# Changing a nanobody at its interface with a MoaD/ThiS family protein

The target is a MoaD/ThiS family protein from Chloroflexota: MATVRIPSPLRRYTNGQSKVESSGASVNEIIESLEAQYPGVKARLCDDSGQIKRYVNVFVNDEEIRTLQGGDTPVGDKDEVSIIPAMAGGQS

The starting nanobody, numbered sequentially rather than by an antibody scheme: EVQVVESGGGLVQPGGSLRLSCAASGFSFDFSRAIVGWYRQAPGNQHERVAIIDDDGYTIYPDSVKGRFTISRDNAKNTGYLQMNSLKSEDTAVYYCATKDADEPLGGPDYWGQGTQVTVSS

Predicted complex (target, then binder):
């Protein structure tokens, strides 16, 4: 299982935990497994099409997935997935 | 109102060091609960994220600066820092500090300074 770092506004969905374990071979699978464990969390991370919201950044071992394969980015058992609010500014 | 002011920029030779400061002021949220980020923009380029520190002290760096830049914070002074070592001409840019209340719902507001120029040249 990979370790997932949960940002403060989502911790109400993870019973207050800042780190949780999740299974999956990709970021998308990690998010699906998170939703199975903590219902409601996926709706905060993804839009209706299943794409990760632009005001959410996801990192696998300090690499942002948008520079990689996005939601298809591979995740291994020793990897750390970090979910961090984006600093993109307000909606112009 | 929250205000963000960068300082510490300047002209430095390749291989040199600078320490940037990011002073936050205002009264809307506790800085210990802030996410702090440093971004840079060279002419003709988009903003590039160069460091993030979250409210738990977790830090993230892109490969372009990893090992050379260190983000830190002093919550008692409401100040974030970016220590830049082994500077290269490619690091020449305007550096911006941004902060966000970590407890704000995703998609909430973030606050940006006006930037400080860093020039790495012989």
């Amino acid at each position: 299982m990979a370790t997932v770092r949960i940002p403060s506004p989502l911790r109400r969905y993870t019973n207050g935990q800042s780190k949780v374990e999740s299974s999956g071979a990709s970021v998308n699978e990690i998010i699906e497994s998170l939703e199975a464990q903590y219902p409601g969390v996926k709706a905060r991370l993804c839009d209706d099409s299943g794409q990760i919201k632009r005001y959410v950044n996801v990192f696998v071992n300090d690499e942002e997935i948008r520079t990689l394969q996005g939601g298809d980015t591979p995740v291994g058992d020793k990897d750390e997935v970090s979910i961090i609010p984006a600093m993109a500014g307000g909606q112009s | 109102e929250v205000q963000v002011v960068e300082s510490g920029g300047g002209l430095v030779q390749p291989g040199g060091s600078l320490r940037l400061s990011c002073a936050a002021s205002g009264f809307s949220f506790d800085f210990s609960r802030a996410i702090v980020g440093w971004y840079r923009q060279a002419p003709g380029n988009q903003h590039e994220r160069v460091a993030i520190i979250d409210d738990d002290g977790y830090t993230i760096y892109p490969d372009s600066v990893k090992g050379r830049f260190t983000i830190s914070r002093d919550n008692a002074k409401n100040t974030g820092y970016l220590q830049m070592n082994s500077l290269k001409s490619e690091d020449t840019a305007v550096y911006y500090c941004a902060t966000k209340d970590a407890d704000e719902p995703l998609g909430g507001p973030d606050y940006w300074g006006q930037g400080t120029q860093v020039t790495v040249s012989s």

Every structure and outcome described here is a computational prediction, and none is a measurement.

## CDR1 beside target S8, P85 and M87

The first mutant of the starting design, our initial template, carries R33S, which removes an arginine that hydrogen-bonds to target S8. Predicted binding is weaker. The serine makes no lasting contact with the target, probably because it is too short to span the gap.

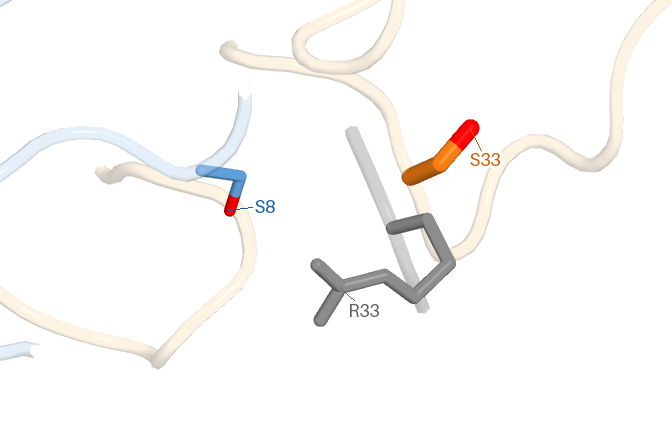
R33S beside target S8, with the old side chain in gray, the new one in orange and the target in blue. Here and below, any dashes link polar atoms that lie close in one sampled model; the text follows the consensus of the predictions, so the two can differ.

The next mutant combines I35L and V36I. Binder I35 rests against target P85 and M87, while V36 only grazes that methionine. The calculation is essentially indifferent, so the template stays. Both new residues keep those contacts, although binder I60 loses its packing against target D62. This patch appears to tolerate modest changes in aliphatic shape.

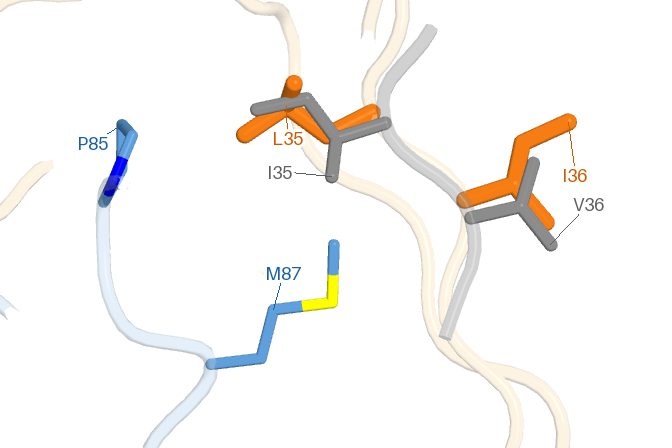
I35L and V36I with target P85 and M87.

## CDR2, CDR3 and the surfaces around target S8 and Y55

D55N alters an aspartate that hydrogen-bonds to target S8, and its companion Y61F alters a tyrosine that lightly brushes target D62. The pair is disfavored by the calculation. The hydrogen bond and the light contact both survive, so the contacts do not explain the result. Either the lost charge or the lost hydroxyl could matter.

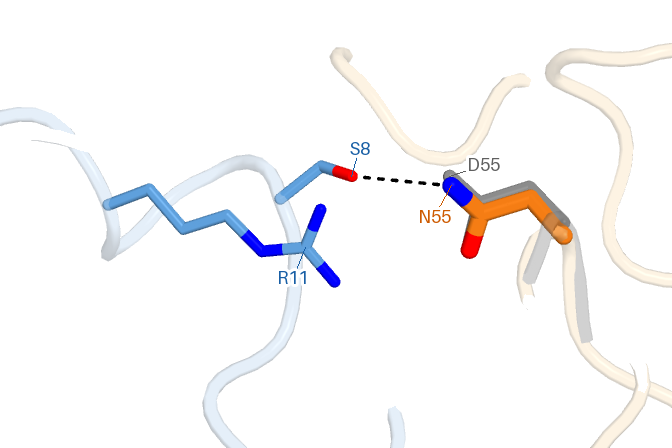
D55N with target S8 and R11.

Y58L replaces a CDR2 tyrosine that lies against target R5 and hydrogen-bonds to target D62 and S82. This change is predicted to destabilize the complex. Leucine still meets R5 on the target's strand but makes neither hydrogen bond, suggesting that nonpolar bulk alone is insufficient on this polar surface.

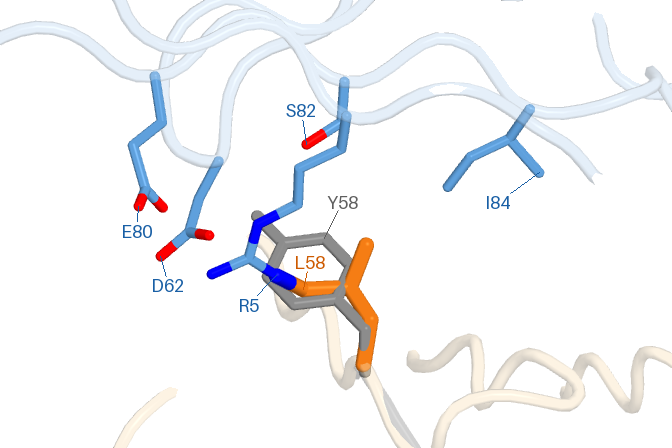
Y58L among target R5, D62, E80, S82 and I84.

D55Q and G107D come together, changing the aspartate bonded to target S8 and a CDR3 glycine that scarcely reaches target Y55. Predicted binding is stronger, and this mutant becomes the template. The glutamine keeps the hydrogen bond, binder D107 packs against target Y55, and neighboring binder L106 gains contact with target P7. A side chain at 107 may help seat the loop, though neither change is tested alone here.

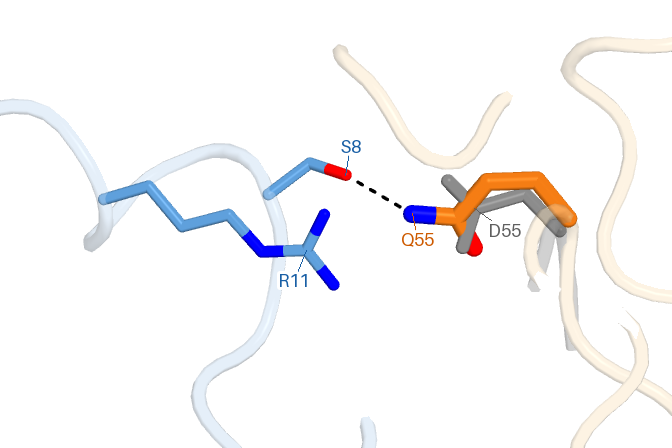
D55Q with target S8 and R11.

On this template, Q55D reverts the glutamine bonded to target S8, while P109R replaces a CDR3 proline with no consistent target contact. Predicted binding is about the same, and neither change is kept. The aspartate only skims target S8 and R11, and the new arginine finds no steady partner. This hints that the previous gain does not depend on glutamine, but P109R clouds the comparison.

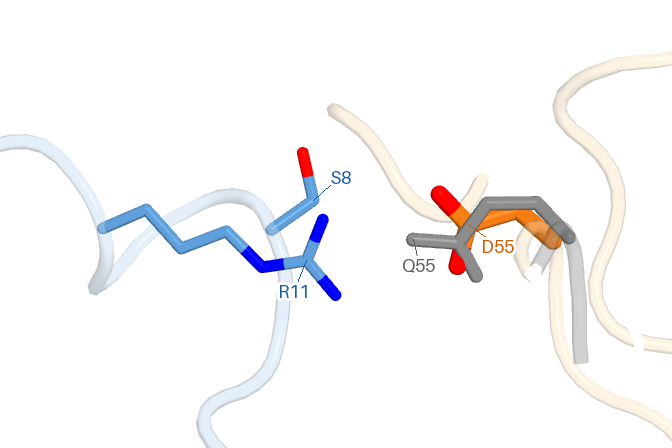
Q55D with target S8 and R11.

D56L removes the CDR2 aspartate that forms a salt bridge with R11 on a target helix. The calculation strongly disfavors it. Leucine makes only glancing contact with the arginine, so the likely cost is a lost charge pair with little packing in return.

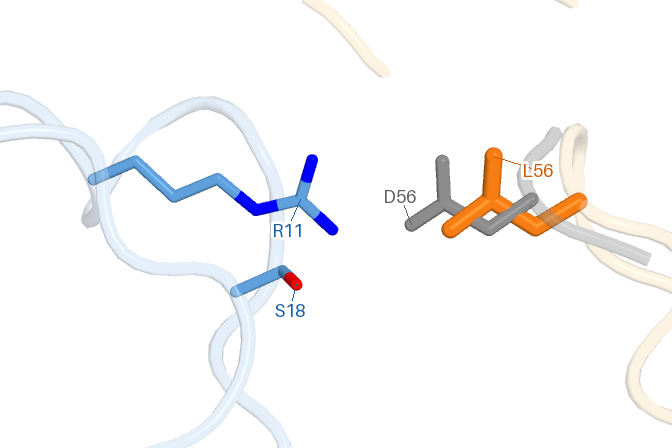
D56L with target R11 and S18.

T59N and D103P alter two peripheral residues: binder T59 brushes target D62, and binder D103 brushes target S8 and P9. The mutant is predicted to bind more weakly. The asparagine has no stable contact, and the proline just reaches target P9. Binder Y58 and K100 gain contacts, but binder L106 loses target P7 and binder W112 loses target M87. Proline may constrain CDR3 awkwardly, though the two changes cannot be separated.

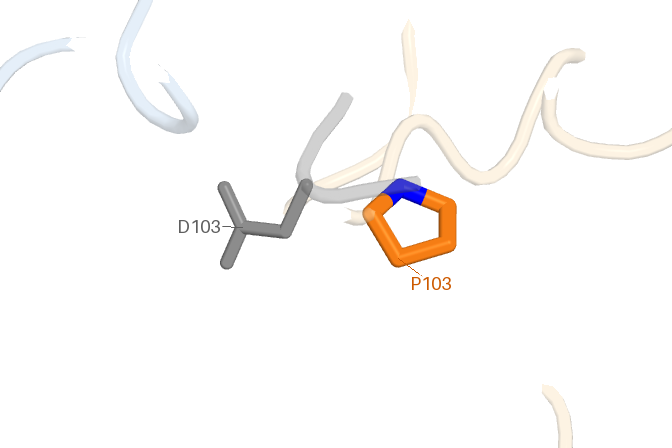
D103P, with the old binder laid onto the new pose and no target residue close enough to draw.

## CDR3 against target P9, Y55 and M87

D56E lengthens the acid paired with target R11. In the same mutant, L106I reshapes a leucine nestled among target P7, P9, L10, Y55 and P85. Together they are predicted to destabilize the complex. The salt bridge persists, isoleucine trades target P7 for V56, and binder R49 gains a salt bridge to target E64. Since both changes preserve chemistry, a poorer geometric fit at either site is plausible.

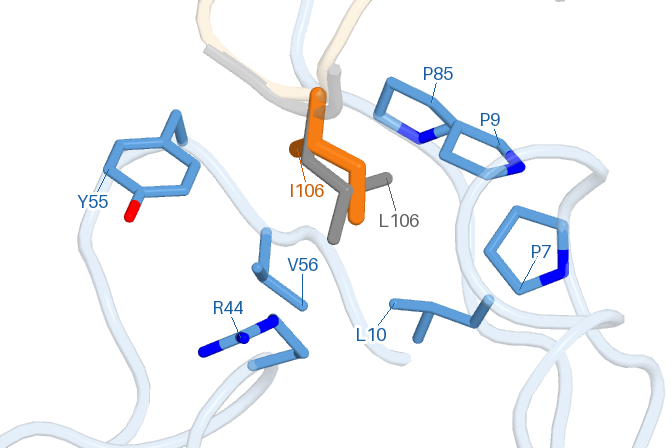
L106I among target P7, P9, L10, R44, Y55, V56 and P85.

A98L enlarges an alanine that touches target M87, and D107Q replaces the aspartate resting on target Y55. Predicted binding weakens. Leucine reaches target M87 and A88, glutamine stays on the tyrosine, and binder K100 picks up target A86. However, binder W112 no longer packs against target M87, so the added bulk may displace existing packing.

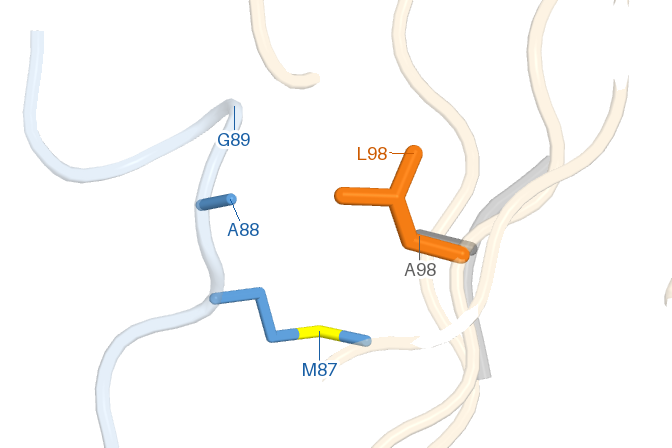
A98L with target M87, A88 and G89.

L106K and D107G change the leucine in the target's proline-rich patch and the adjacent aspartate on target Y55. This mutant is disfavored by the calculation. Both new residues merely graze that tyrosine. Binder K100 gains a hydrogen bond to the backbone of target A86 but leaves target P85, and binder W112 leaves target M87. A charged lysine probably suits the nonpolar patch poorly, and losing the side chain at 107 may add to the cost.

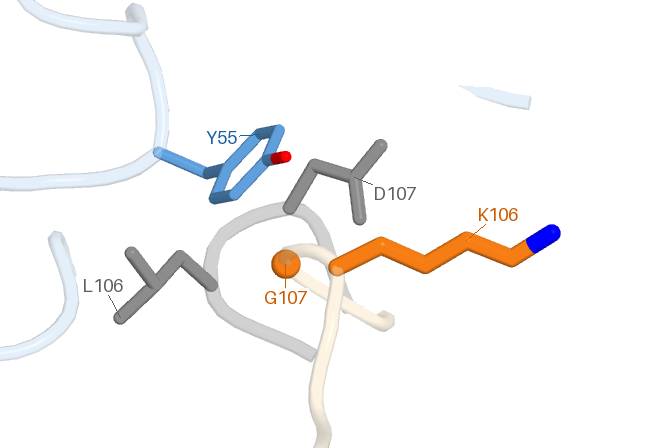
L106K and D107G near target Y55, with the old binder laid onto the new pose.

## Around the target helix from S8 to R11

Q55S shortens the glutamine that hydrogen-bonds to target S8. The result is weaker predicted binding. Serine keeps the bond, binder D54 adds its own bonds to target S8, and binder I35 reaches target P9. Meanwhile, binder Y58 and I60 lose contacts with target D62, and binder L106 loses target P7. Drawing closer to the helix may come at the expense of fit elsewhere.

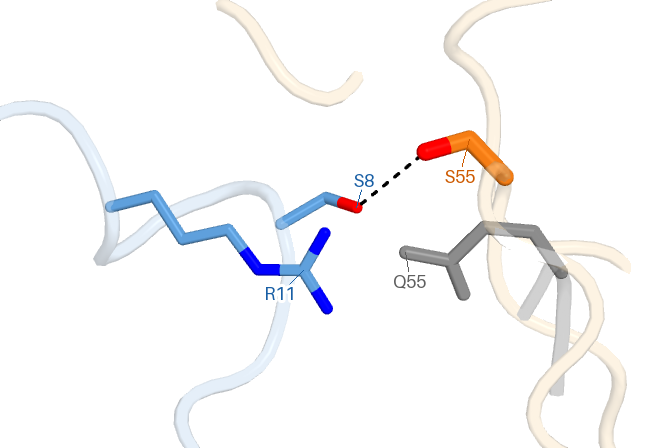
Q55S with target S8 and R11.

D103T replaces the CDR3 aspartate at the fringe of target S8 and P9. Predicted stability hardly moves, and the template is retained. Threonine grazes target P9, while binder Q55 packs against target S8 and binder K100 engages target A86. These gains may offset the contacts lost between binder L106 and target P7, and between binder W112 and target M87.

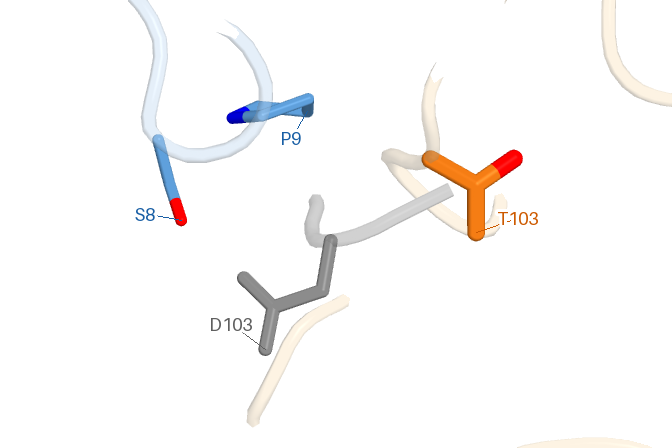
D103T with target S8 and P9.

T59H changes the threonine that brushes target D62, and L106Q changes the leucine in the proline-rich patch. Predicted binding is much weaker. Histidine finds no steady partner, and glutamine retains only target Y55. Although binder Y58 gains packing, binder K100, D107 and W112 lose theirs against target P85, Y55 and M87, respectively. As in the lysine mutant, a polar residue at 106 seems to loosen the surrounding interface, though T59H may contribute.

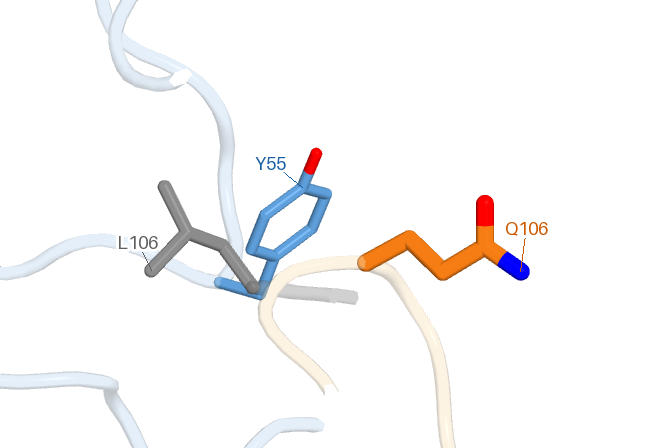
L106Q near target Y55, with the old binder laid onto the new pose.

Q55W and Y58Q replace the glutamine bonded to target S8 and the tyrosine that contacts target R5, D62 and S82. They are predicted to destabilize the complex greatly. Tryptophan lies against target I6, P7 and R11, while the new glutamine packs against and hydrogen-bonds to target R5. The original hydrogen bonds of both positions are gone, and binder L106 loses target P9. The new contacts apparently cannot repay those losses.

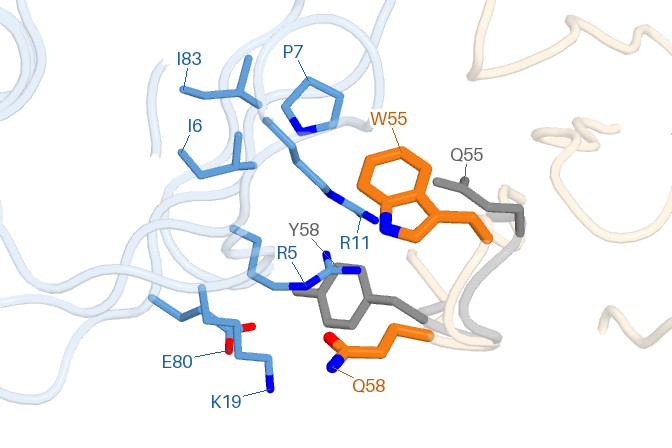
Q55W and Y58Q among target R5, I6, P7, R11, K19, E80 and I83.

D103Y and L106F put aromatic rings in place of the aspartate near target S8 and P9 and the leucine in the proline-rich patch. The calculation disfavors the combination. Tyrosine packs against target S8, phenylalanine keeps the leucine's partners and adds target L45 and V56, and binder R49 pairs with target E64. These contacts do not explain the outcome, a reminder that touching more of the target need not mean fitting it better.

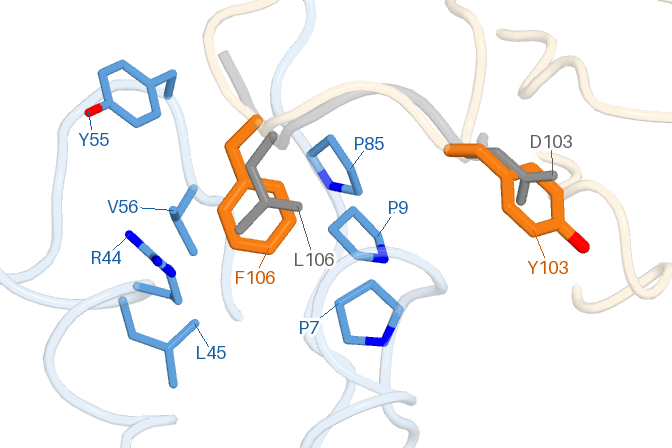
L106F and D103Y with target P7, P9, R44, L45, Y55, V56 and P85.

## Target R11 and the loop around M87

D56L now appears with D110Y. Binder D56 forms the salt bridge to target R11, while binder D110, in CDR3, touches target M87 and hydrogen-bonds to the backbone of target A88. The mutant is favored by the calculation and becomes the template. Leucine only skims target R11 and S18, and tyrosine packs against target M87 without the backbone bond. Target D62 gains packing from binder K66 but loses its hydrogen bond to binder Y58.

Because D56L alone is strongly disfavored on the same template, the rescue can be assigned to D110Y. An aromatic ring probably offers methionine's sulfur and nonpolar carbons a better surface than a carboxylate does.

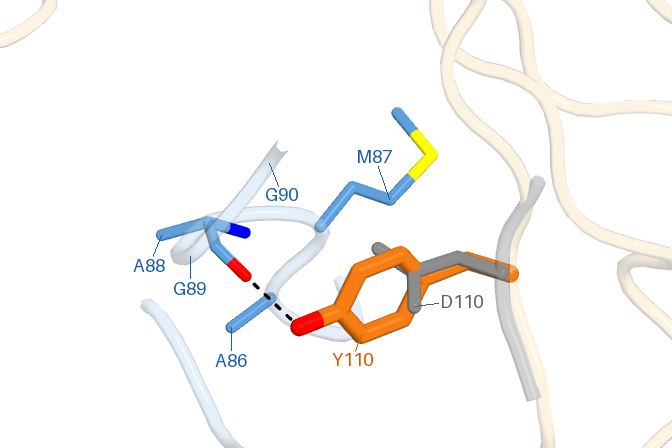
D110Y with target A86, M87, A88, G89 and G90.

Q55D, this time alone, replaces the glutamine that still hydrogen-bonds to target S8. Predicted binding is much stronger, and the change is kept. The aspartate forms a salt bridge with target R11, and binder L56 now packs against that arginine. Binder Y58 switches its hydrogen bond from target S82 to E80, while binder R33 comes close to the like charge of target R11.

Earlier, Q55D with P109R makes little difference, but there the template's D56 already supplies an acid for target R11. With leucine at 56, the arginine is presumably free to pair with binder D55 while its aliphatic stem rests on the leucine.

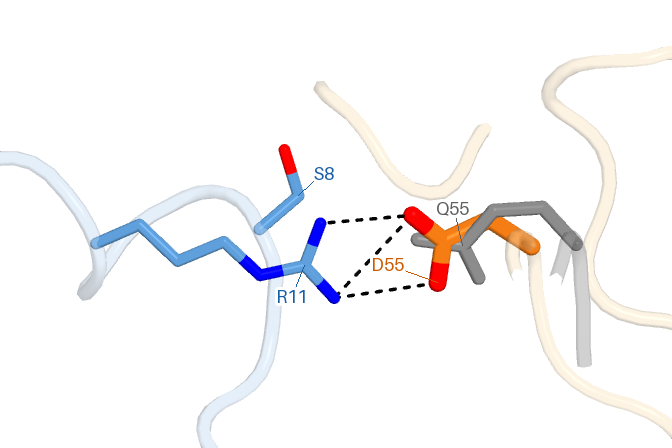
Q55D with target S8 and R11.

## The interface as a whole

This last mutant is the best design overall, with much stronger predicted binding than the start. It carries D56L, G107D and D110Y, with position 55 back at its original aspartate.

Final sequence: EVQVVESGGGLVQPGGSLRLSCAASGFSFDFSRAIVGWYRQAPGNQHERVAIIDDLGYTIYPDSVKGRFTISRDNAKNTGYLQMNSLKSEDTAVYYCATKDADEPLDGPYYWGQGTQVTVSS

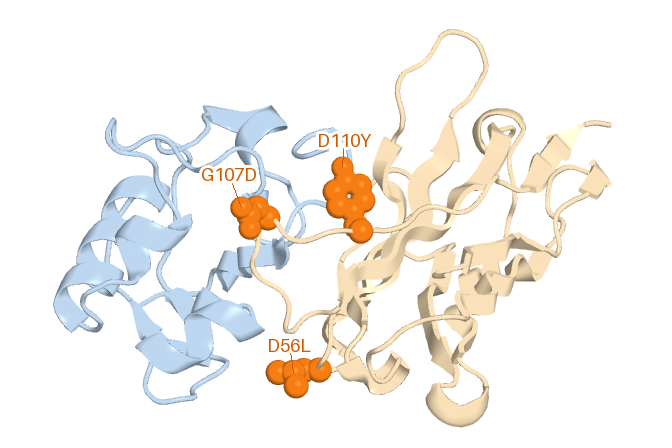
The whole final complex, with the target in pale blue, the binder in pale orange and the side chains that differ from the start as orange spheres.

The predictions favor a binder that covers two nonpolar areas of the target. The patch formed by target P7, P9, L10, Y55 and P85 is best served by leucine at binder 106, with binder D107 alongside against the tyrosine. Target M87 favors tyrosine at binder 110, at least alongside L56, with binder I35, A98 and K100 completing the packing.

In CDR2, the predictions favor an acid placed to pair with target R11, and the best arrangement tried is aspartate at 55 with leucine at 56. They also favor tyrosine at 58, where the ring can lie against target R5 while the hydroxyl reaches a polar partner.

The calculation argues against cutting binder R33 or Q55 down to serine, replacing binder Y58 with leucine, or removing the acid beside target R11 without compensation. Polar or reshaped residues at binder 106, extra bulk at 98 and proline at 103 also look unfavorable, though each is seen only with a second change. A change that is disfavored or neutral in one setting can still be worth revisiting once other parts of the interface have changed.